# Reshaping a Nanobody Interface on a HicB-Family Antitoxin

The target is a type II toxin-antitoxin system HicB family antitoxin from Actinomycetota, and the binder is a nanobody, numbered sequentially along the chain.

Target sequence: MFDVVIVAESEGGYSVFVPELPSVATQGETIEEARTNAQEAIEGYLEVMHEDGLPIPSVHRDRVAVHAA

Starting nanobody sequence: QVQLVESGGGLVQAGDSLRLSCAASGRTRGLFNTAWFRQAPGKEREFVAAILAYRGRTYYADSVRGRFTISKDNAKNTVNLRMNSLKSEDTAIYYCAASNLFVLHNPGLEEYYDYWGQGTQVTVSS

In silico complex, binder last:
Amino acid sequence: MFDVVIVAESEGGYSVFVPELPSVATQGETIEEARTNAQEAIEGYLEVMHEDGLPIPSVHRDRVAVHAA
Amino acid sequence: QVQLVESGGGLVQAGDSLRLSCAASGRTRGLFNTAWFRQAPGKEREFVAAILAYRGRTYYADSVRGRFTISKDNAKNTVNLRMNSLKSEDTAIYYCAASNLFVLHNPGLEEYYDYWGQGTQVTVSS
């Protein structure tokens, strides 16, 4: 299971970010298409990384406080 | 830390064939997508073709499909564009581009590519 972040774009369509796999980028015209495309892209990326013997990058998540401008 | 160098451009006549090569050097591991773009005088740069590390999957702009073939030579670490049946509207500067992003869907967007070559001129006379 991988987390996906689906962002609605102001001009239409959706961008997809995969926090655990920052090199993966995809998109879709609907949320359903974006989800389907994300699954295929993640699977394809993992296949390439496995075949090439490349390690999956370590990802650290954190939260930071910010000051309003 | 990735360098891309195009070669093979030149002047040819309509109907001729030409082969472009893109040599990559530096930190080339993790380059998942390599593409060719082109820019004719007075026009926006447009996508031509892409090849992915994923199963050698290829993508073509409609204007070149059936005439151009993108391929990869892993031994030489080059990506080649074979252009057949050239037309005057194929006249442009051809750029090689590469990305550390894995983009399986719609890989023809310029914003996905971080590394660009200097370009090679292709001129097709009638």

Every structure and every outcome below was computed by a structure prediction model; none has been tested at the bench.

## Variant 1: Y54M

The modeled complex suggested that Y54M, compared with the parent sequence (here the starting nanobody), loosened binding to the target. Tyr54 sits in CDR2, where it packed against Gly44, Glu47 and Val48 on a target helix. Met54 kept only Val48. Nearby, the binder's Arg55 gained a salt bridge with target Glu51, but Arg57 lost its salt bridge with Glu40 and Phe32 lost its packing on Val48. A likely reason is that methionine lacks the broad aromatic ring that had covered several helix residues at once. The parent sequence stayed as it was.

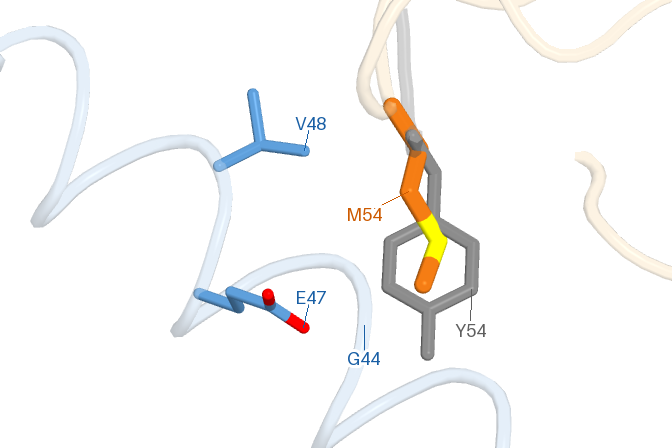
Close-up of Y54M with target residues Gly44, Glu47 and Val48; the old side chain is gray, the new one orange and the target's residues blue. Dashes in these pictures mark polar contacts in a single prediction; the description keeps to bonds found in a majority of the models.

## Variant 2: Y54N/F102Q/L104V

Predicted binding strength for the Y54N/F102Q/L104V variant was far lower than for the parent sequence. In the parent, Phe102 in CDR3 packed on Ala41, Gly44 and Tyr45 of the target, while its backbone hydrogen-bonded with the backbones of Ser23 and Ala25. Leu104, also in CDR3, packed on Glu40 and Ala41. None of the three new side chains could be placed reliably, so their contacts are unknown. Two of the changes put polar side chains where aromatic rings had packed, which probably hurt, but the three cannot be separated. The change was not kept.

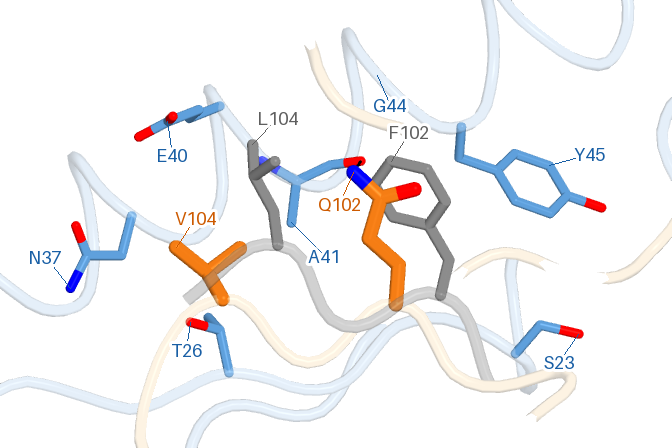
Close-up of F102Q and L104V, with target residues including Ser23, Glu40, Ala41, Gly44 and Tyr45.

## Variant 3: E110A

When E110A was made in this binder, predicted binding stayed about where it was. Glu110 lies in CDR3 but made no steady contact with the target, and Ala110 made none either. The simplest inference is that removing a charge matters little where the side chain does not meet the target. With no gain to keep, the parent sequence retained Glu110.

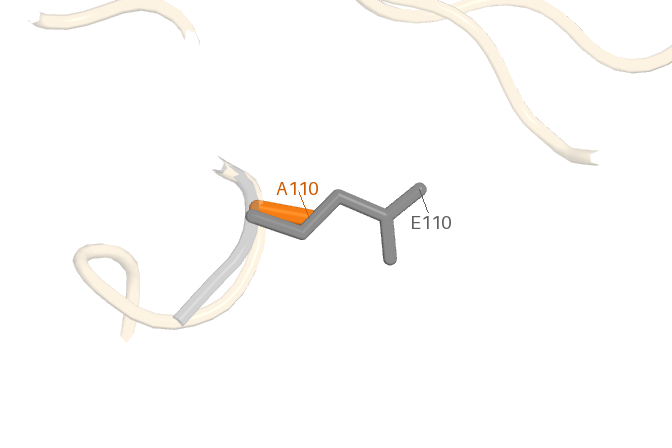
Close-up of E110A, where no target residue is close enough to be drawn.

## Variant 4: F32T/F102L/Y112F

Introducing F32T/F102L/Y112F was predicted to lower binding to the target by a wide margin. Phe32, in CDR1, had packed on Tyr45, Val48 and Met49 of the target helix, next to the patch covered by Phe102. Tyr112, in CDR3, had made only slight contact with Ala25 and Gln27. The new side chains had no dependable placement. Two aromatic rings were lost from a largely nonpolar patch, a plausible cause, though the variant cannot show which change did the damage. The parent sequence was unchanged.

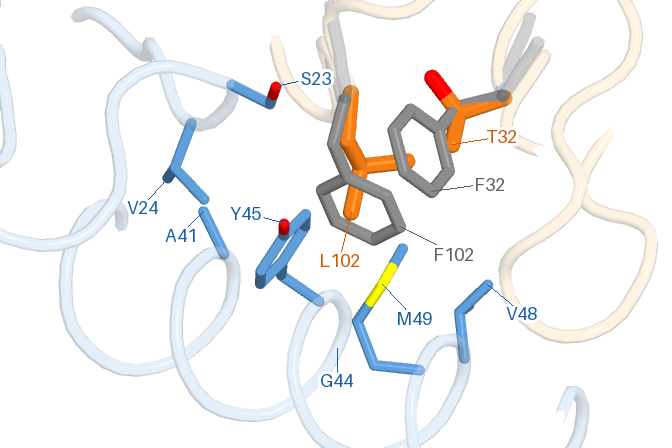
Close-up of F32T and F102L, with target residues including Ser23, Ala41, Tyr45, Val48 and Met49.

## Variant 5: A53M

The modeled complex suggested that A53M, compared with the parent sequence, tightened binding to the target. Ala53 in CDR2 had only grazed Val48. Met53 packed on it properly. The longer, nonpolar side chain probably reached a nonpolar neighbor that alanine was too short to cover. This change was carried forward, so from here the parent sequence had Met53.

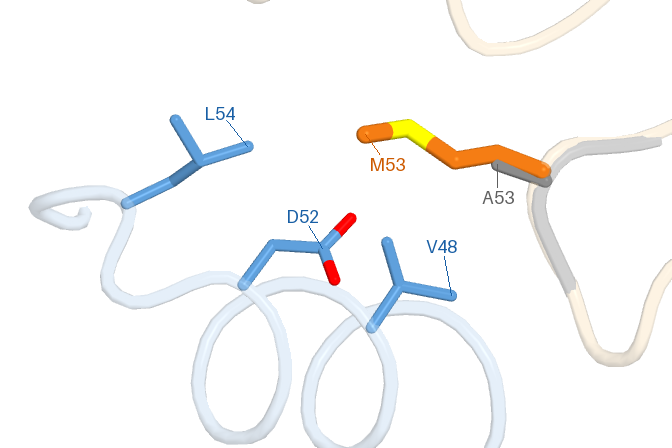
Close-up of A53M with target residues Val48, Asp52 and Leu54.

## Variant 6: F102M

Predicted binding strength for the F102M variant was far lower than for the parent sequence. Met102 still packed on the target's Ala41, Gly44 and Tyr45, and its backbone still bonded with that of Ser23, but the backbone bond with Ala25 was gone. Phe32 picked up packing on Ser23, and the backbone of the binder's Asn100 gained a hydrogen bond to Ser23. The lost bond may have contributed, yet the contacts do not fully account for so large a drop. What the variant does show is that Phe102 was hard to replace even by another nonpolar side chain. The parent sequence kept Phe102.

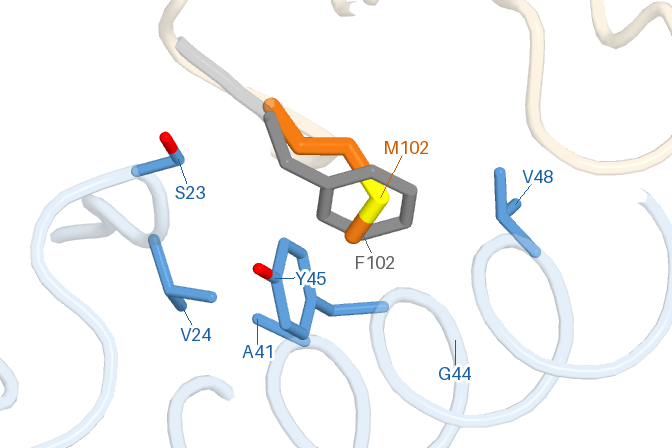
Close-up of F102M, with target residues including Ser23, Ala41, Gly44 and Tyr45.

## Variant 7: R29K

When R29K was made in this binder, predicted binding held about level. Arg29, in CDR1, packed on Leu54 in a target loop, and Lys29 only brushed it. Both side chains are long and positively charged, which may be why the swap cost so little. The parent sequence kept Arg29.

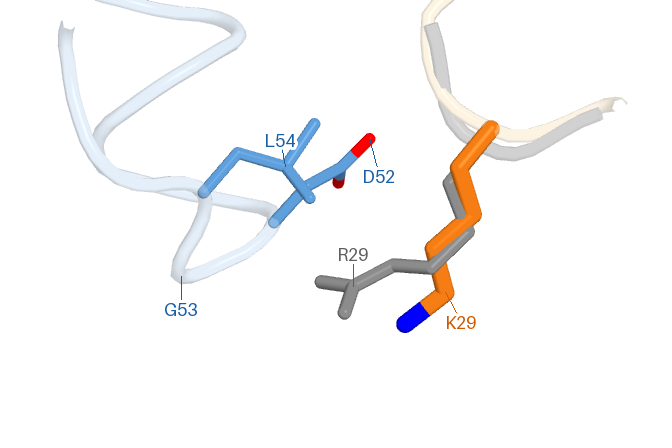
Close-up of R29K with target residues Asp52, Gly53 and Leu54.

## Variant 8: R29K/F32K/L101W

Introducing R29K/F32K/L101W was predicted to lower binding to the target severely. Lys29 packed on Leu54, as Arg29 had. Lys32 held on to Tyr45 but gave up Val48 and Met49. In CDR3, Leu101 had packed on Ser23, and Trp101 spread over Ser23, Val24 and Ala25. Since R29K alone had been neutral, suspicion falls on the other two changes, and a charged lysine is a poor match for Val48 and Met49. Still, F32K and L101W were never tried apart. Nothing was carried forward.

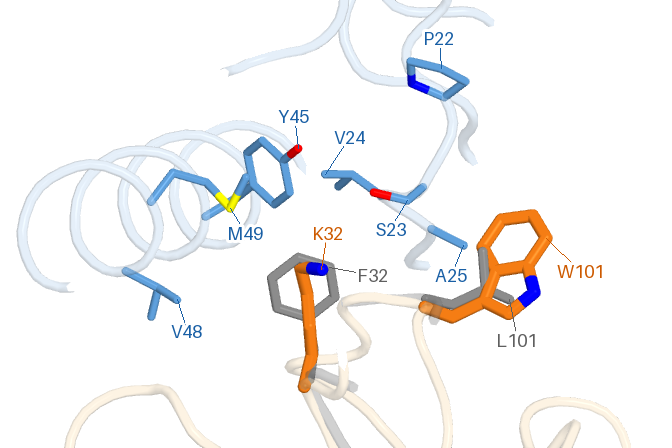
Close-up of F32K and L101W, with target residues including Ser23, Val24, Ala25, Tyr45, Val48 and Met49.

## Variant 9: M53F

The modeled complex suggested that M53F, compared with the parent sequence, loosened binding to the target. Met53 had packed on Val48, whereas Phe53 scarcely met it. Perhaps the rigid ring could not settle against Val48 as the flexible methionine had. Bulk and nonpolar character were evidently not enough by themselves in this model. Met53 stayed.

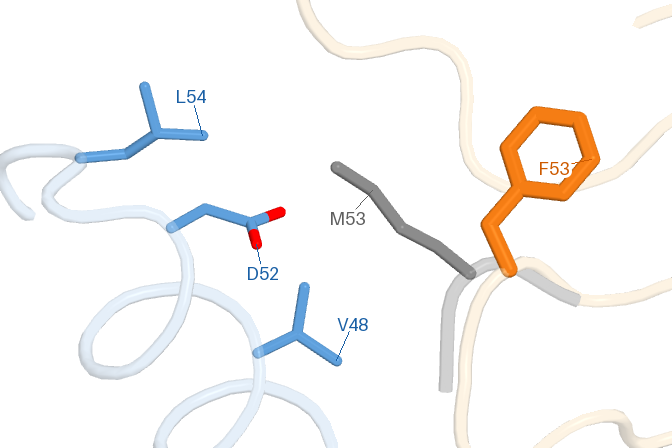
Close-up of M53F with target residues Val48, Asp52 and Leu54.

## Variant 10: F32S/R57F/F102W

Predicted binding strength for the F32S/R57F/F102W variant was far lower than for the parent sequence. The changes touched three parts of the interface: Phe32 on Tyr45, Val48 and Met49; Arg57 in CDR2, in a salt bridge with Glu40; and Phe102 on Ala41, Gly44 and Tyr45. None of the replacements was placed with confidence. R57F removed the positive charge facing Glu40, a probable loss, but its share cannot be told from that of the other two. The parent sequence stood.

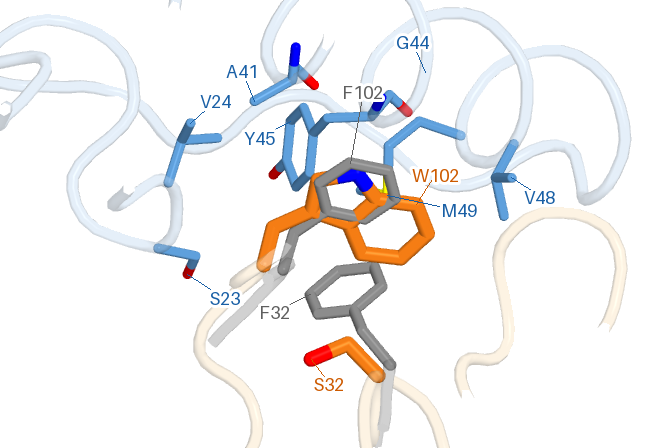
Close-up of F32S and F102W, with target residues including Ser23, Ala41, Tyr45, Val48 and Met49.

## Variant 11: L104Q

When L104Q was made in this binder, predicted binding went down steeply. Leu104 had packed on Glu40 in the parent sequence. Gln104 made only loose contact with Ala25, Glu40, Ala41 and Gly44. Around it, Arg57 lost its salt bridge with Glu40, and His105 lost its packing on the same residue. The inference is that a polar side chain packed poorly here and that the contacts around Glu40 suffered with it. As this was a single change, the drop belongs to it alone. Leu104 was retained.

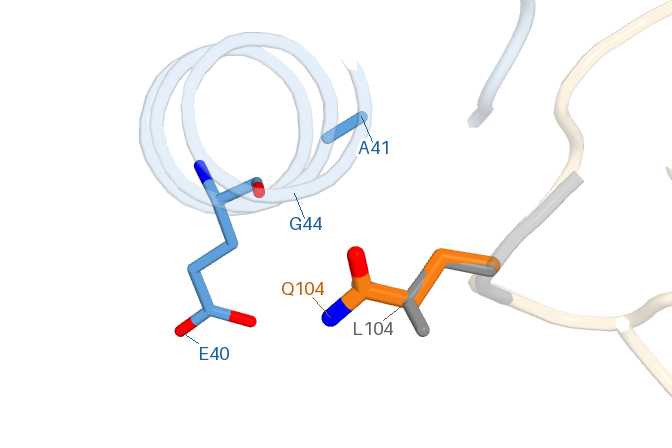
Close-up of L104Q with target residues Glu40, Ala41 and Gly44.

## Variant 12: R29Y/F102H/Y112T

Introducing R29Y/F102H/Y112T was predicted to lower binding to the target drastically. Arg29 had packed on Leu54, Phe102 on the helix at Ala41, Gly44 and Tyr45, and Tyr112 had lightly touched Ala25 and Gln27. The model gave no trustworthy position for any of the new side chains. Histidine is aromatic but more polar than phenylalanine, which may have suited the Phe102 site badly; the blame cannot be divided among the three. The parent sequence did not change.

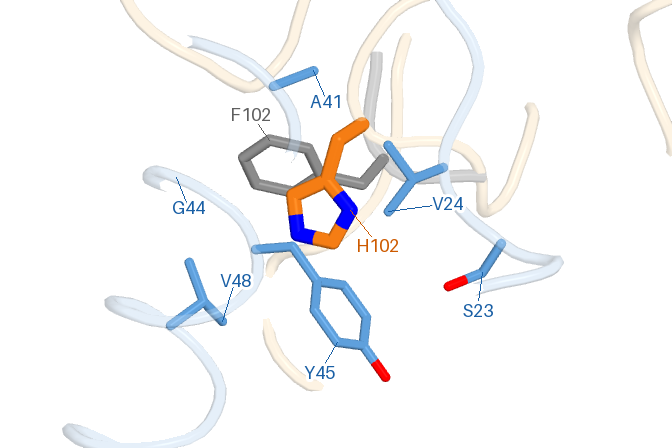
Close-up of F102H, with target residues including Ser23, Ala41, Gly44 and Tyr45.

## Variant 13: F32Y/F102S/L104F

The modeled complex suggested that F32Y/F102S/L104F, compared with the parent sequence, loosened binding to the target greatly. Phe32 and Phe102 had packed side by side on the target helix, with Leu104 on Glu40. Again the new side chains could not be positioned reliably. Serine is small and polar, so F102S probably left the patch at Ala41, Gly44 and Tyr45 poorly covered. Whether F32Y or L104F would be tolerated alone remains open. All three original residues were kept.

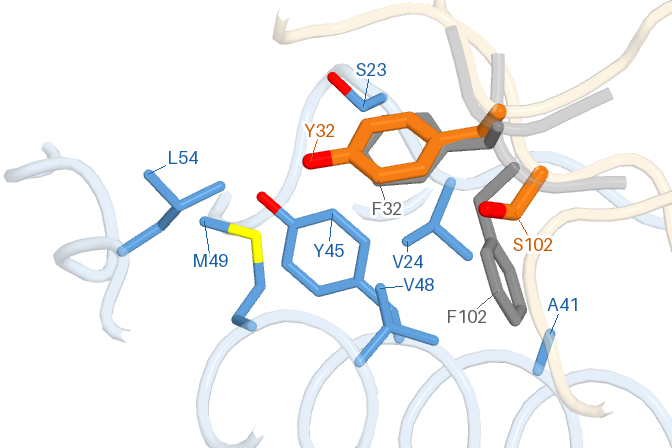
Close-up of F32Y and F102S, with target residues including Ser23, Ala41, Tyr45, Val48 and Met49.

## Variant 14: F32L/M53R/H105R

Predicted binding strength for the F32L/M53R/H105R variant was lower than for the parent sequence. Leu32 kept Tyr45 but lost Val48 and Met49. Arg53 packed on Val48 and Asp52 and formed a salt bridge with Asp52. In CDR3, His105 had hydrogen-bonded to Thr26 and Glu40; Arg105 bonded to Asn37 instead and formed a salt bridge with Glu40, while Arg57 lost its own. One reading is that the new charge pairs did not repay the contacts given up, though the three effects are mixed. None was carried forward.

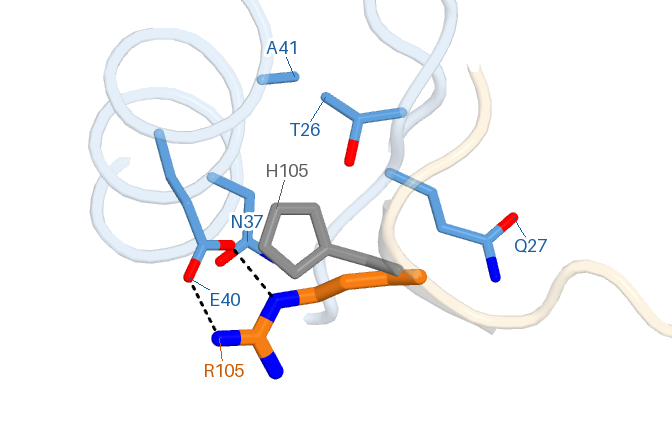
Close-up of H105R, with target residues including Thr26, Asn37 and Glu40.

## Variant 15: Y112W

When Y112W was made in this binder, predicted binding went down. Trp112 packed on Ala25, which Tyr112 had barely reached. Elsewhere, Tyr54 gained Leu54 and Arg55 gained packing on Val48, but Phe32 and Met53 both lost Val48, and Tyr54 lost Gly44. The larger side chain may have shifted the binder slightly, trading helix contacts for a local one. Tyr112 remained.

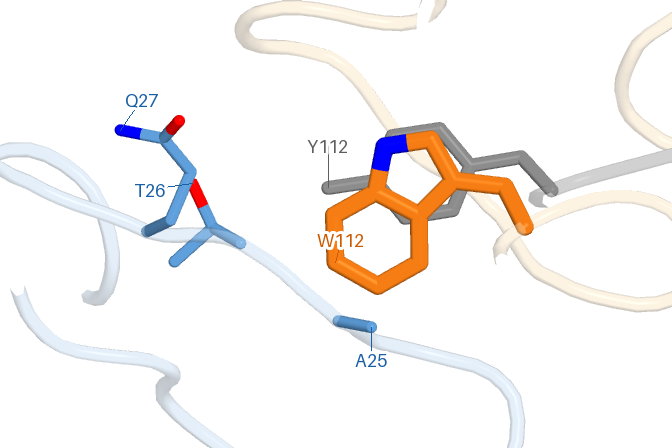
Close-up of Y112W with target residues Ala25, Thr26 and Gln27.

## Variant 16: Y54S/L101F/F102M

Introducing Y54S/L101F/F102M was predicted to lower binding to the target very strongly. It altered Tyr54 on Gly44, Glu47 and Val48, Leu101 on Ser23, and Phe102 on Ala41, Gly44 and Tyr45. No new side chain had a dependable placement. F102M had been very costly alone and probably was here too, so the variant says little about L101F or Y54S. The parent sequence carried on unaltered.

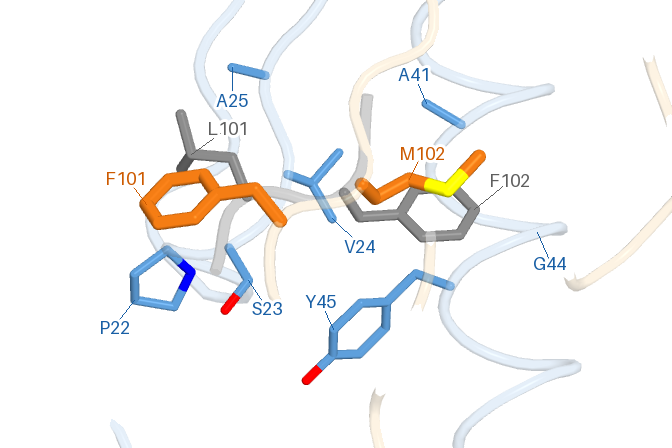
Close-up of L101F and F102M, with target residues including Ser23, Val24, Ala41, Gly44 and Tyr45.

## Variant 17: G30Y

The modeled complex suggested that G30Y, compared with the parent sequence, tightened binding to the target. Gly30 in CDR1 had no steady contact. Tyr30 packed on Met49 and Leu54, and its side chain hydrogen-bonded to the backbone of Pro55. Tyrosine probably helped by offering both a ring for nonpolar neighbors and a polar group. The change was carried forward, so the parent sequence now held Tyr30 and Met53.

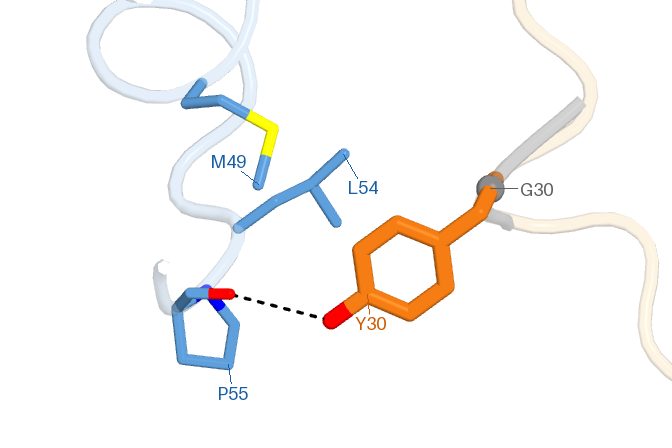
Close-up of G30Y with target residues Met49, Leu54 and Pro55.

## Variant 18: H105Q/N106F/E110A

Predicted binding strength for the H105Q/N106F/E110A variant was higher than for the parent sequence. Gln105 kept the hydrogen bonds to Thr26 and Glu40 and added one from its side chain to the backbone of Asn37, though it no longer packed on Glu40. Phe106 packed on Gln27, which Asn106 had barely met. Tyr112, unchanged, now packed on Ala25 and hydrogen-bonded to Gln27. E110A had been neutral before and still made no contact, so the gain more likely came from H105Q, N106F or both. All three changes entered the parent sequence.

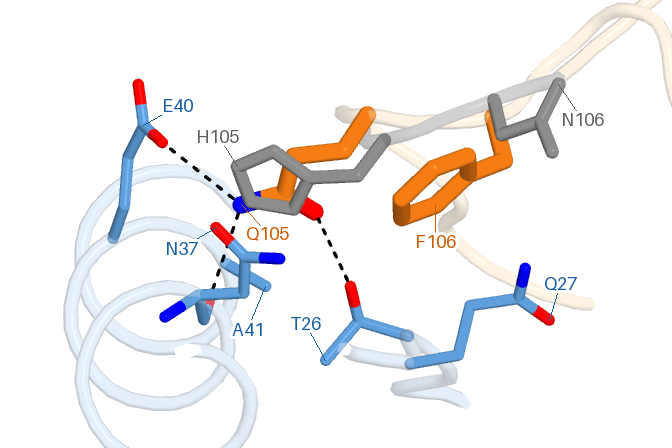
Close-up of H105Q and N106F, with target residues including Thr26, Gln27, Asn37 and Glu40.

## The Resulting Design

The best design overall was the H105Q/N106F/E110A variant, which also carried A53M and G30Y. Its predicted binding was far better than that of the starting nanobody.

Final nanobody sequence: QVQLVESGGGLVQAGDSLRLSCAASGRTRYLFNTAWFRQAPGKEREFVAAILMYRGRTYYADSVRGRFTISKDNAKNTVNLRMNSLKSEDTAIYYCAASNLFVLQFPGLAEYYDYWGQGTQVTVSS

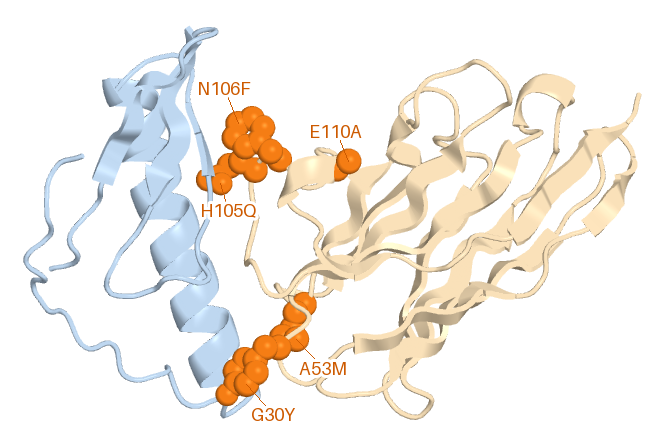
The whole final complex, with the target pale blue, the binder pale orange and the side chains that differ from the start shown as orange spheres.

## What This Target Wants from a Binder

The predictions favor an aromatic cover over the target helix. Phe102 was the most demanding position: methionine alone was very costly, and every combination that replaced Phe102 fared far worse, even with tryptophan or histidine. Phe32 appears to want a nonpolar ring over Tyr45, Val48 and Met49, but it was only ever changed alongside other residues. At position 54 tyrosine is favored, since methionine alone did worse.

Around this core, the predictions favor side chains matched to their neighbors. Position 53 did best with a flexible, nonpolar methionine against Val48; alanine reached too little and phenylalanine lost the contact. Position 104 wants a nonpolar leucine, and glutamine there is best avoided. Position 30 rewarded a tyrosine that reached Met49, Leu54 and Pro55.

Along the strand and loop side, a polar residue at 105 that can bond to Thr26, Asn37 and Glu40 looks useful, as does an aromatic one at 106 beside Gln27, though the two gained together. Tyr112 is better left alone than enlarged to tryptophan. The acidic Glu47 was met by Arg55 throughout the favored designs. Arg57 paired with Glu40 at the start but not in the final model, so that bridge may be helpful without being essential.

What to avoid, on these predictions, is polar or charged substitution in the aromatic core, and added bulk or charge that costs existing helix contacts. Positions 29 and 110 tolerated the single changes tried, so they offer room for adjustment but little sign of gain.